# Design review: an antibody Fv against a gamma-butyrobetaine hydroxylase-like domain

The target was a gamma-butyrobetaine hydroxylase-like N-terminal domain-containing protein from the Telluria group: MSIQSISNHPARGMLEIVLDSGASRTLTHATLREGCRCADCTALRRAGTPLQADGAIRLLAVEPVGAYGVQLVFSDRHDRGIYPWIYLEQLSDRAASGPPLP

Starting Fv: VH: EVQLVESGGGLVQPGGSLRLSCAASGFTFSDYLMNWVRQAPGKGLEWVGEINSKLLSYTTHYAESVKGRFTISRDDSKNSLYLQMNSLKTEDTAVYYCARAVETGYSYSDPSAYEQPWGQGTTVTVSS VL: DIVMTQTPLSLSVTPGQPASISCKSSQSLDIGGGITALNWVLQKPGQSPQRLIYEASKRDSGVPDRFSGSGSGTDFTLKISRVEAEDVGVYYCMQDLRGLTFGQGTKLEIK

The two are predicted to dock like this:
């Protein structure tokens, strides 16, 4: 499975992902923010104080990172997280019953 | 089989313009991020810029050495990548390659994803 | 910008002997999910570049198994277990995380 399109829905706080199959998956902006794997966010998890984003958090920009994925810019000005396509699909699978990548 | 064929190189004076083309075949061109890379005589490889697929709205990025002078475009209906070069300088003299980005690894159903990603090159000479 | 530093810049090897090339990046090339944005490219004399290794350690189609890549983060190595005459050329490490950046190249020669 590969991602065919992504659409950001700021008013609803959602990122929509459409797969090759035509299946649609959604991720809340809060889920994306909590899933950030940057050094600061990783340190918070190791310290036992992971970020819990509130429902007002918004994804402001989706910027490409080579052919690997996207960098996400959030309304709290957090912008250091890289989200590979495989990771976005994995996050969307937890929100829906999808098969794992091979 | 994956093929990338560059064309449009030639001799041009400083300040001039030239447009390069890259014809793609053997893969779904519209799915891939594409790059231009150049090599000056006797030197190493240098990135020129990239253009994303439709998934990322065909966004482009350029090396600082060419920003504002070069423009990358693509026409997915013609499986073609282009490099418009304006305000050429002698240091732009190089062989220009088009190159396909790696597709990172969640679709093994595309056997072409792991074939060679480089064209044969076209030569641009900028000289008085 | 991500800077790629490659050593040695020149390597002369007796056929059948191993060779090793080091590459360091100024920033981590790990992007999560076990993916590392590091490639090895060979340019044989008079030819266009050809990719050998992607994702630090994965061989491209048709690349002999005497070539192996290793490393993560900022430190990477390309090894050739037994150098053959056809392996002559210039080897580049290349990051493809943000644009493309190449190392200076390592010229491999047979002595």
């Amino acid at each position: 499975m590969s991602i065919q399109s992504i659409s950001n829905h700021p008013a609803r706080g959602m990122l929509e992902i459409v797969l090759d199959s035509g299946a649609s998956r959604t991720l809340t902006h809060a889920t994306l923010r909590e899933g950030c794997r940057c050094a600061d966010c990783t340190a918070l998890r190791r310290a036992g104080t992971p970020l819990q984003a509130d429902g007002a958090i918004r994804l402001l920009a989706v910027e490409p990172v080579g052919a690997y994925g996207v960098q996400l810019v959030f309304s709290d000005r957090h912008d250091r997280g890289i989200y590979p396509w495989i990771y976005l699909e994995q996050l969307s699978d937890r929100a829906a019953s999808g098969p794992p990548l091979p | 089989e994956v093929q990338l064929v560059e064309s449009g190189g030639g001799l041009v004076q400083p300040g001039g313009s030239l447009r390069l083309s890259c014809a793609a075949s053997g893969f779904t061109f519209s799915d891939y991020l594409m790059n231009w890379v150049r090599q000056a005589p006797g030197k190493g490889l240098e990135w020129v810029g990239e253009i994303n697929s439709k998934l990322l709205s065909y966004t482009t990025h350029y090396a600082e050495s060419v920003k504002g002078r070069f423009t990358i475009s693509r026409d997915d209906s013609k499986n073609s990548l282009y490099l418009q070069m304006n305000s050429l300088k002698t240091e732009d003299t190089a062989v220009y390659y088009c190159a396909r980005a790696v597709e990172t690894g969640y679709s093994y159903s595309d056997p072409s994803a792991y074939e060679q990603p480089w064209g044969q090159g076209t030569t641009v000479t900028v000289s008085s | 910008d991500i800077v790629m530093t490659q050593t040695p810049l020149s390597l002369s090897v007796t056929p059948g002997q191993p060779a090793s090339i080091s590459c360091k990046s100024s920033q981590s090339l790990d992007i999560g999910g076990g993916i590392t944005a590091l490639n090895w490219v060979l340019q044989k004399p008079g030819q266009s570049p050809q990719r050998l290794i992607y994702e630090a350690s994965k061989r491209d189609s048709g690349v002999p198994d005497r070539f192996s890549g290793s490393g993560s983060g900022t430190d990477f190595t390309l090894k050739i277990s037994r150098v053959e005459a056809e392996d002559v050329g210039v080897y580049y490490c290349m990051q493809d995380l943000r644009g493309l950046t190449f190392g200076q190249g390592t010229k491999l020669e047979i002595k």

The site included the target's N-terminal residues, Trp85, and the stretch from Pro64 to Gln71. In the starting design, CDR-H3, CDR-L1 and CDR-L3 surrounded target Tyr68, while CDR-H2 covered a hydrophobic patch of target Ile6, Pro64 and Trp85.

Antibody residues are labelled VH or VL and numbered sequentially along each chain. Every structure and binding effect described here was computed, not measured.

## 1. VL p.Asp96Trp

This edit put tryptophan in place of a CDR-L3 aspartate that lay against target Tyr68 and hydrogen-bonded to it. The variant's predicted target affinity was lower than that of the parent sequence, and aspartate stayed. No reliable binding geometry emerged. The indole probably crowded the tyrosine, and it could not accept a hydrogen bond as a carboxylate does.

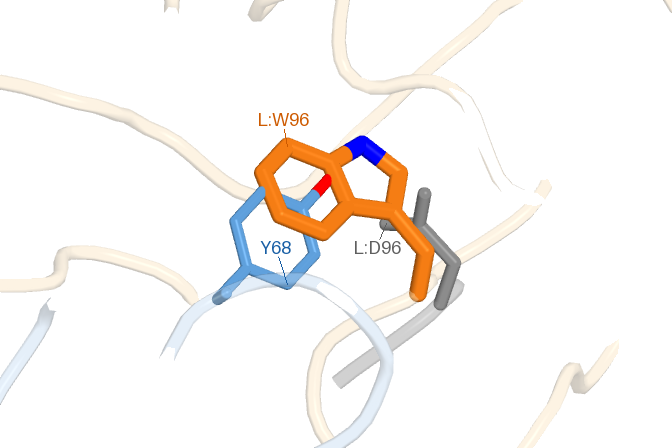
VL p.Asp96Trp is overlaid on the earlier pose, with the old side chain gray, the new one orange and target Tyr68 blue. Dashes in these pictures mark polar contacts in a single prediction; the text counts only contacts that most of the models share.

## 2. VH p.Tyr106Pro

VH Tyr106 in CDR-H3 touched target Met1, Ser2 and Trp85 and hydrogen-bonded to the Ile3 backbone. Per the model, proline probably did not alter affinity, and it was not adopted. Its backbone formed a hydrogen bond with target Ser2, while VH Thr104 reached target Ala67 and VH Tyr108 reached target Ile86. These gains may have offset the loss of the aromatic ring.

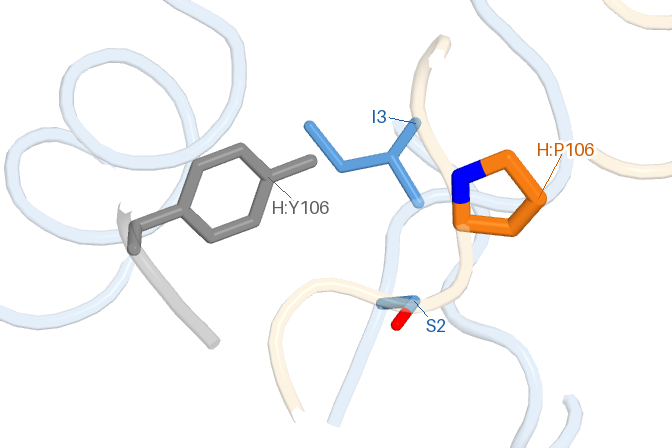
VH p.Tyr106Pro is shown with target Ser2 and Ile3, the old binder overlaid on the new pose.

## 3. VH p.Gly105Arg

VH Gly105, also in CDR-H3, had no lasting contact with the target. In silico, arginine was expected to raise affinity, and the variant became the parent sequence.

The arginine hydrogen-bonded to the target Ile3 backbone and lay against Ile3 and Trp85. VH Thr104 gained a hydrogen bond to the target Ala67 backbone, although VH Tyr106 lost target Met1 and Trp85. Arginine likely suited this spot because its long stem can cover nonpolar surface while its tip donates hydrogen bonds.

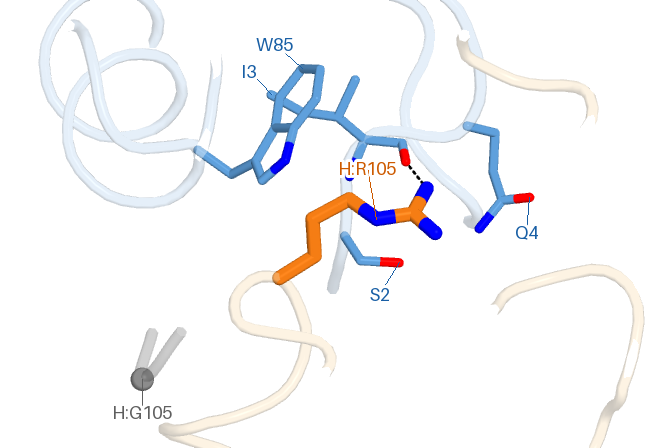
VH p.Gly105Arg is shown with target Ile3 and Trp85, the old binder overlaid on the new pose.

## 4. VH p.Arg105Met

Methionine replaced the new arginine, which had engaged target Ile3 and Trp85. Against the parent sequence, this variant's computed affinity was lower, so arginine remained. Methionine still reached target Trp85 but lost Ile3, suggesting that a long nonpolar chain supplied only part of what arginine offered.

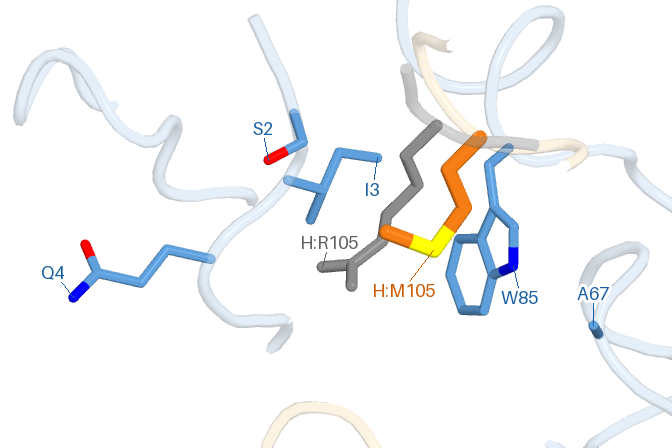
VH p.Arg105Met appears with target Ile3, Ala67 and Trp85.

## 5. VH p.Ser107Arg

VH Ser107 in CDR-H3 only grazed target Ile86. According to the model, arginine probably boosted affinity, and the edit was carried forward. The new side chain found no consistent partner on the target, so the contacts did not explain the gain.

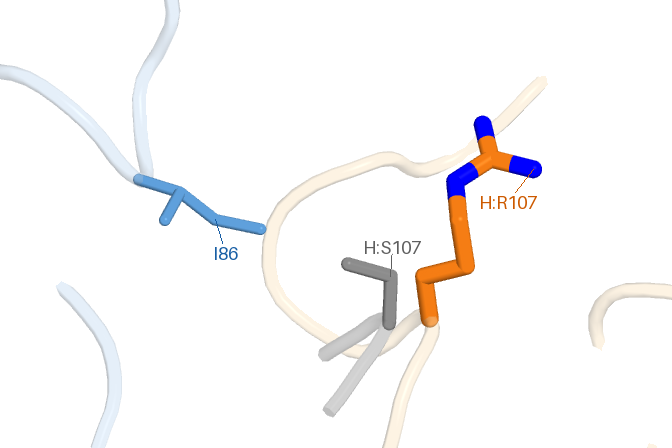
VH p.Ser107Arg is drawn with target Ile86.

## 6. VL p.Asp96Leu

Leucine replaced the aspartate hydrogen-bonded to target Tyr68. In silico, the edit was expected to lower affinity sharply, and it was discarded. The Fv could not be placed with confidence. Because leucine is much nearer to aspartate in size than tryptophan is, lost polarity seemed a better explanation than bulk alone.

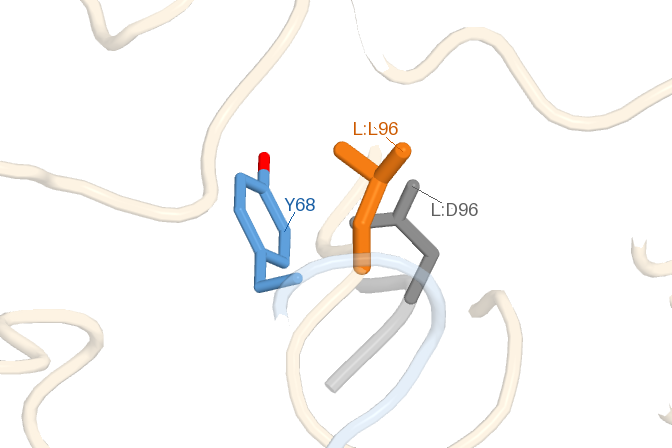
VL p.Asp96Leu is shown with target Tyr68.

## 7. VH p.Tyr108Lys

VH Tyr108 in CDR-H3 made marginal contact with target Ile86. The lysine variant's predicted affinity was similar to that of the parent sequence, which was retained. Lysine held no stable contact, while elsewhere VH Asn52 came against target Pro64. The ring at VH 108 apparently contributed little.

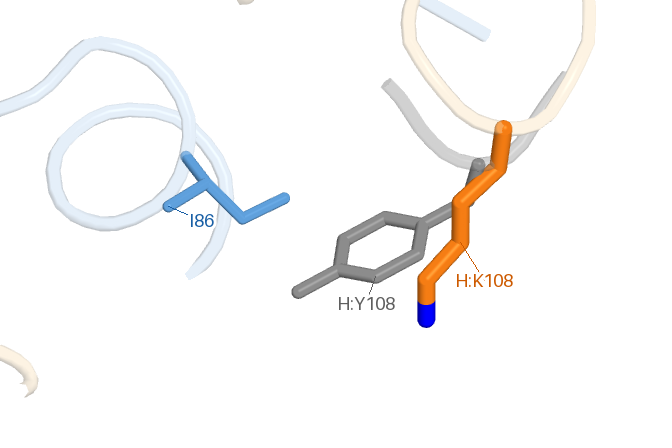
VH p.Tyr108Lys appears with target Ile86.

## 8. VH p.Thr104Arg and VL p.Asp96Phe

Both original residues touched target Tyr68 and hydrogen-bonded to it, VH Thr104 to its backbone in this parent sequence. Per the model, the pair probably lowered affinity greatly, and neither edit was kept. No trustworthy pose was obtained. The loss fitted the earlier replacements of VL Asp96, but a long arginine beside the same tyrosine may also have hurt, and the two effects could not be separated.

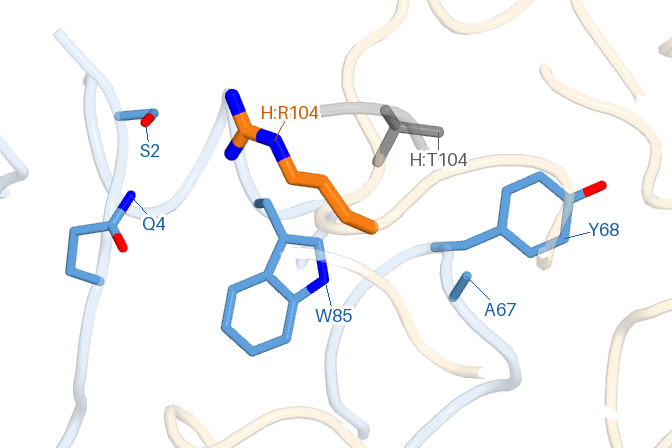
VH p.Thr104Arg is overlaid on the earlier pose, with target Ala67, Tyr68 and Trp85.

## 9. VH p.Arg105Val

VH Arg105 rested on target Trp85 and hydrogen-bonded to the Ile3 backbone. In silico, valine was expected to lower affinity, and it was rejected. It made no persistent target contact, although VH Leu33 picked up target Gly66. A short, branched side chain probably lacked both the reach and the polarity of arginine.

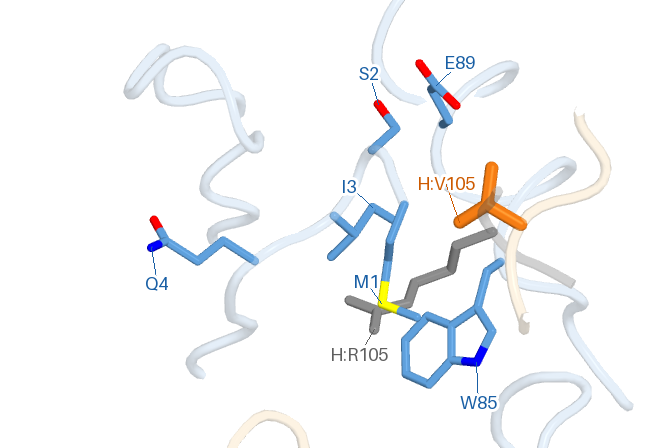
VH p.Arg105Val is drawn with target Ser2, Ile3, Trp85 and Glu89.

## 10. VH p.Leu56Gly

VH Leu56 in CDR-H2 sat against target Pro64 and Trp85. The glycine variant had higher predicted affinity than the parent sequence and took its place.

Glycine only brushed target Pro64, but VH Asn52 gained a hydrogen bond to the target Gly66 backbone, and VH Leu33 also met that residue. Removing the side chain may have let the loop settle more favorably, with the neighboring contacts outweighing the lost hydrophobic surface.

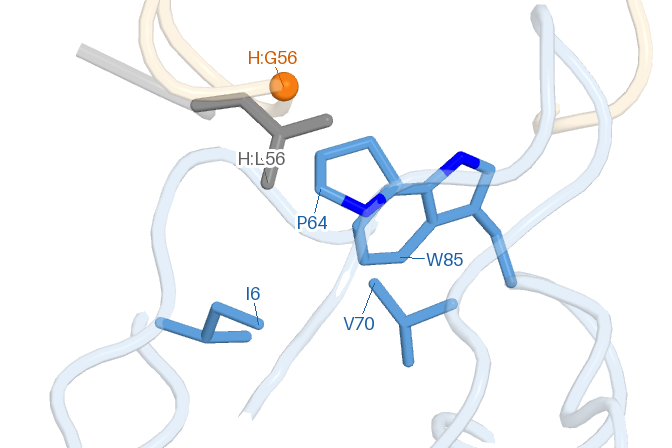
VH p.Leu56Gly is shown with target Ile6, Pro64, Val70 and Trp85.

## 11. VH p.Val102Thr

VH Val102 in CDR-H3 flanked target Tyr68. The model indicated that threonine probably left affinity unchanged, and valine stayed. Threonine made only glancing contact with target Ala67. The two side chains have nearly the same shape, which may explain why trading a methyl for a hydroxyl was tolerated.

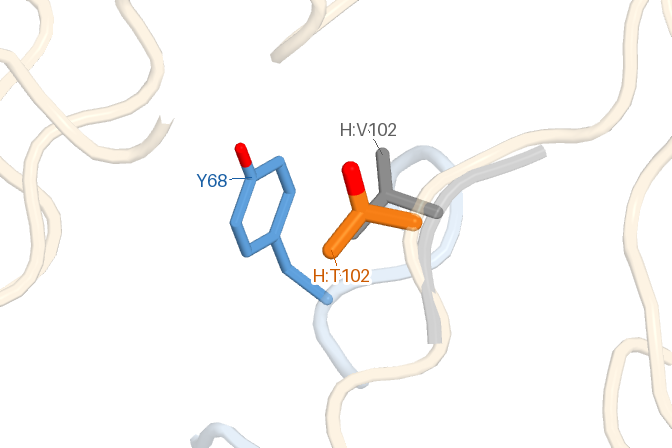
VH p.Val102Thr appears with target Tyr68.

## 12. VH p.Arg105Met and VH p.Arg107Glu

In this parent sequence, VH Arg105 contacted target Trp85 and VH Arg107 skimmed target Ile86. In silico, the two edits were expected to lower affinity, so both arginines remained. Methionine touched target Ser2 and Trp85, while glutamate had no regular partner. Removing two positive charges and adding a negative one may have mattered, but methionine alone had already been unfavorable, leaving glutamate's share unknown.

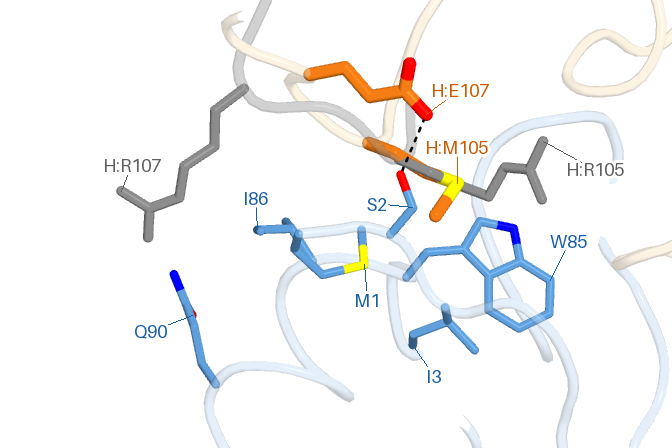
VH p.Arg105Met and VH p.Arg107Glu are drawn with target Ser2, Trp85 and Ile86.

## 13. VH p.Leu55Ile and VL p.Leu97Trp

VH Leu55 in CDR-H2 touched target Ile3, Ser5 and Trp85. VL Leu97 in CDR-L3 lay on target Val65 and shared a main-chain hydrogen bond with Gly66. The variant's computed affinity was far lower than that of the parent sequence, and both edits were dropped.

Isoleucine kept target Ile3 and Trp85, whereas tryptophan left target Val65 and Gly66 for Tyr68 and Ile82. VL Ile31 lost target Ile82 and VH Thr104 lost its bond to target Ala67, although VH Tyr106 gained one to target Gln4. The indole may have disturbed the fit around target Tyr68, but neither edit was tested alone.

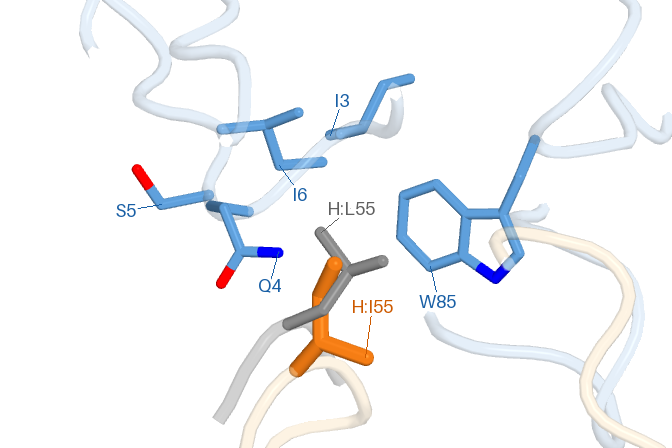
VH p.Leu55Ile is shown with target Ile3, Ser5 and Trp85.

## 14. VH p.Arg105Leu

Leucine replaced the arginine lying against target Trp85. Per the model, this probably lowered affinity, and arginine was again retained. Leucine preserved that contact, and VH Arg107 gained a hydrogen bond to target Ser2, so the contacts did not account for the loss. Since arginine's bond to target Ile3 was not seen in this parent sequence, its charge or shape may have mattered beyond that one bond.

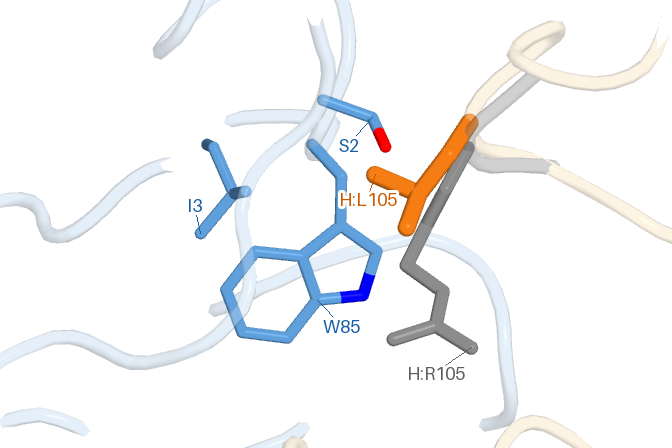
VH p.Arg105Leu appears with target Ser2, Ile3 and Trp85.

## 15. VL p.Gly34Phe

VL Gly34 in CDR-L1 had no sustained target contact. In silico, phenylalanine was expected to raise affinity, and it entered the parent sequence.

The ring reached target Arg37, Pro84, Tyr87 and Gln90. Meanwhile VL Ile35 lost target Pro84, and VL Leu97 lost its main-chain bond to target Gly66. Covering more surface, including proline and tyrosine rings that suit a hydrophobic partner, likely outweighed those losses.

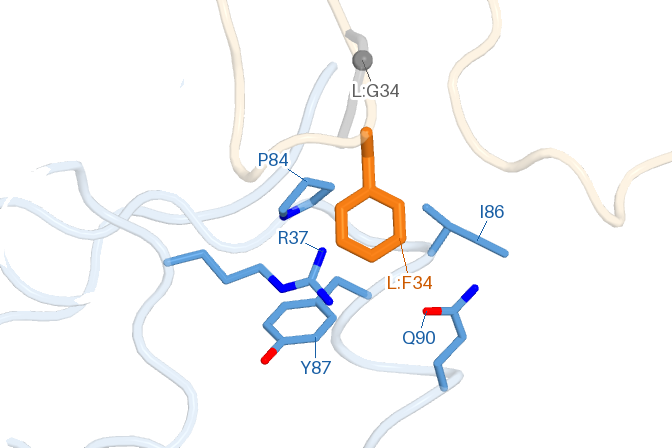
VL p.Gly34Phe is drawn with target Arg37, Pro84, Tyr87 and Gln90.

## 16. VH p.Ser57Phe and VL p.Phe34Leu

VH Ser57 in CDR-H2 had no fixed partner, while VL Phe34 touched target Arg37, Pro84, Tyr87 and Gln90. Relative to the parent sequence, the variant's predicted affinity was higher, and both edits were kept.

VH Phe57 met target Ile6, Val62 and Pro64. The smaller VL Leu34 held target Arg37 and Tyr87, and VL Ile35 regained target Pro84. New hydrophobic burial by CDR-H2, an easier fit in CDR-L1, or both could have produced the gain.

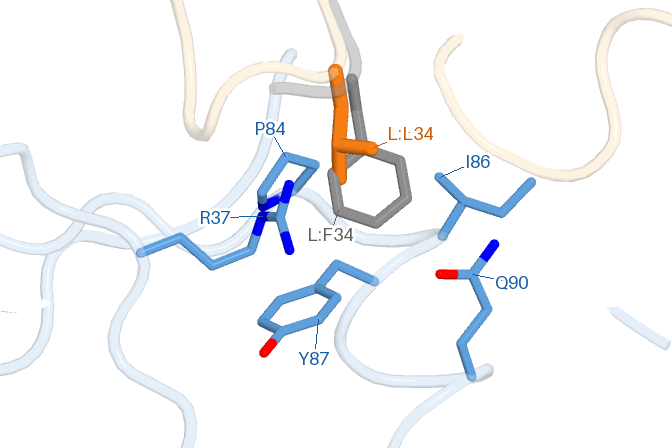
VL p.Phe34Leu is shown with target Arg37, Pro84 and Tyr87.

## 17. VL p.Leu97Met

VL Leu97 contacted target Val65 and once more shared a main-chain hydrogen bond with Gly66. According to the model, methionine probably did not alter affinity, and leucine stayed. Both interactions survived, while contact with target Pro84 passed from VL Ile35 to VL Leu34. A flexible hydrophobic residue of similar size apparently did the same job.

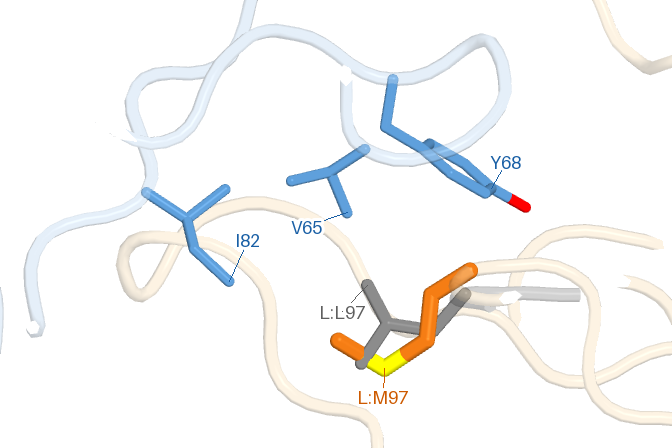
VL p.Leu97Met appears with target Val65, Tyr68 and Ile82.

## The resulting design and the target's preferences

Variant 16 was the best overall, with predicted binding far better than at the start. It carried VH p.Leu56Gly, p.Ser57Phe, p.Gly105Arg and p.Ser107Arg, together with VL p.Gly34Leu, and its interface was modelled with confidence.

Final Fv: VH: EVQLVESGGGLVQPGGSLRLSCAASGFTFSDYLMNWVRQAPGKGLEWVGEINSKLGFYTTHYAESVKGRFTISRDDSKNSLYLQMNSLKTEDTAVYYCARAVETRYRYSDPSAYEQPWGQGTTVTVSS VL: DIVMTQTPLSLSVTPGQPASISCKSSQSLDIGGLITALNWVLQKPGQSPQRLIYEASKRDSGVPDRFSGSGSGTDFTLKISRVEAEDVGVYYCMQDLRGLTFGQGTKLEIK

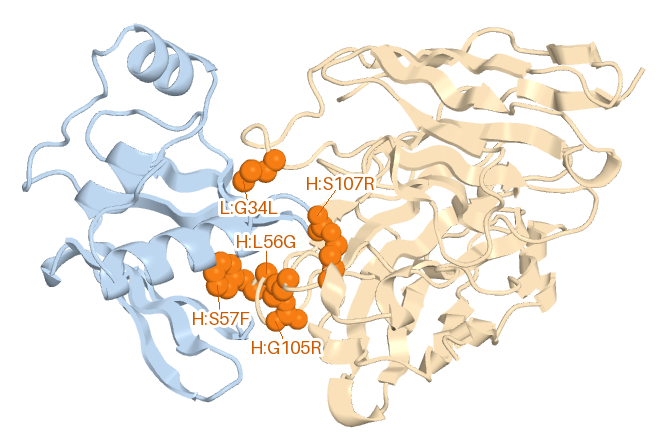
The final complex is shown with the target pale blue, the binder pale orange and the side chains that differ from the start as orange spheres.

The predictions favored an interface centered on target Tyr68, with VL Asp96 as its polar partner and VH Val102, VH Thr104, VL Ile31, VL Ile35 and VL Ala37 around it. Nearby, VH Asn52, VH Thr104 and VL Leu97 hydrogen-bonded to the target backbone at Gly66 and Ala67, and VL Arg98 to target Gln71. Beside target Ile3 and Trp85, arginine at VH 105 was preferred over glycine, methionine, valine and leucine. Arginine was also favored over serine at VH 107, for unclear reasons.

At the edges, the predictions favored glycine at VH 56 and a hydrophobic residue at VL 34 facing target Arg37 and Tyr87. Leucine there, combined with VH Phe57 over target Ile6, Val62 and Pro64, fared best. VH 102, 106 and 108 each tolerated the one replacement tried, and VL 97 accepted methionine. The predictions argued against hydrophobic residues at VL 96 or VH 105, and against pairing tryptophan at VL 97 with isoleucine at VH 55.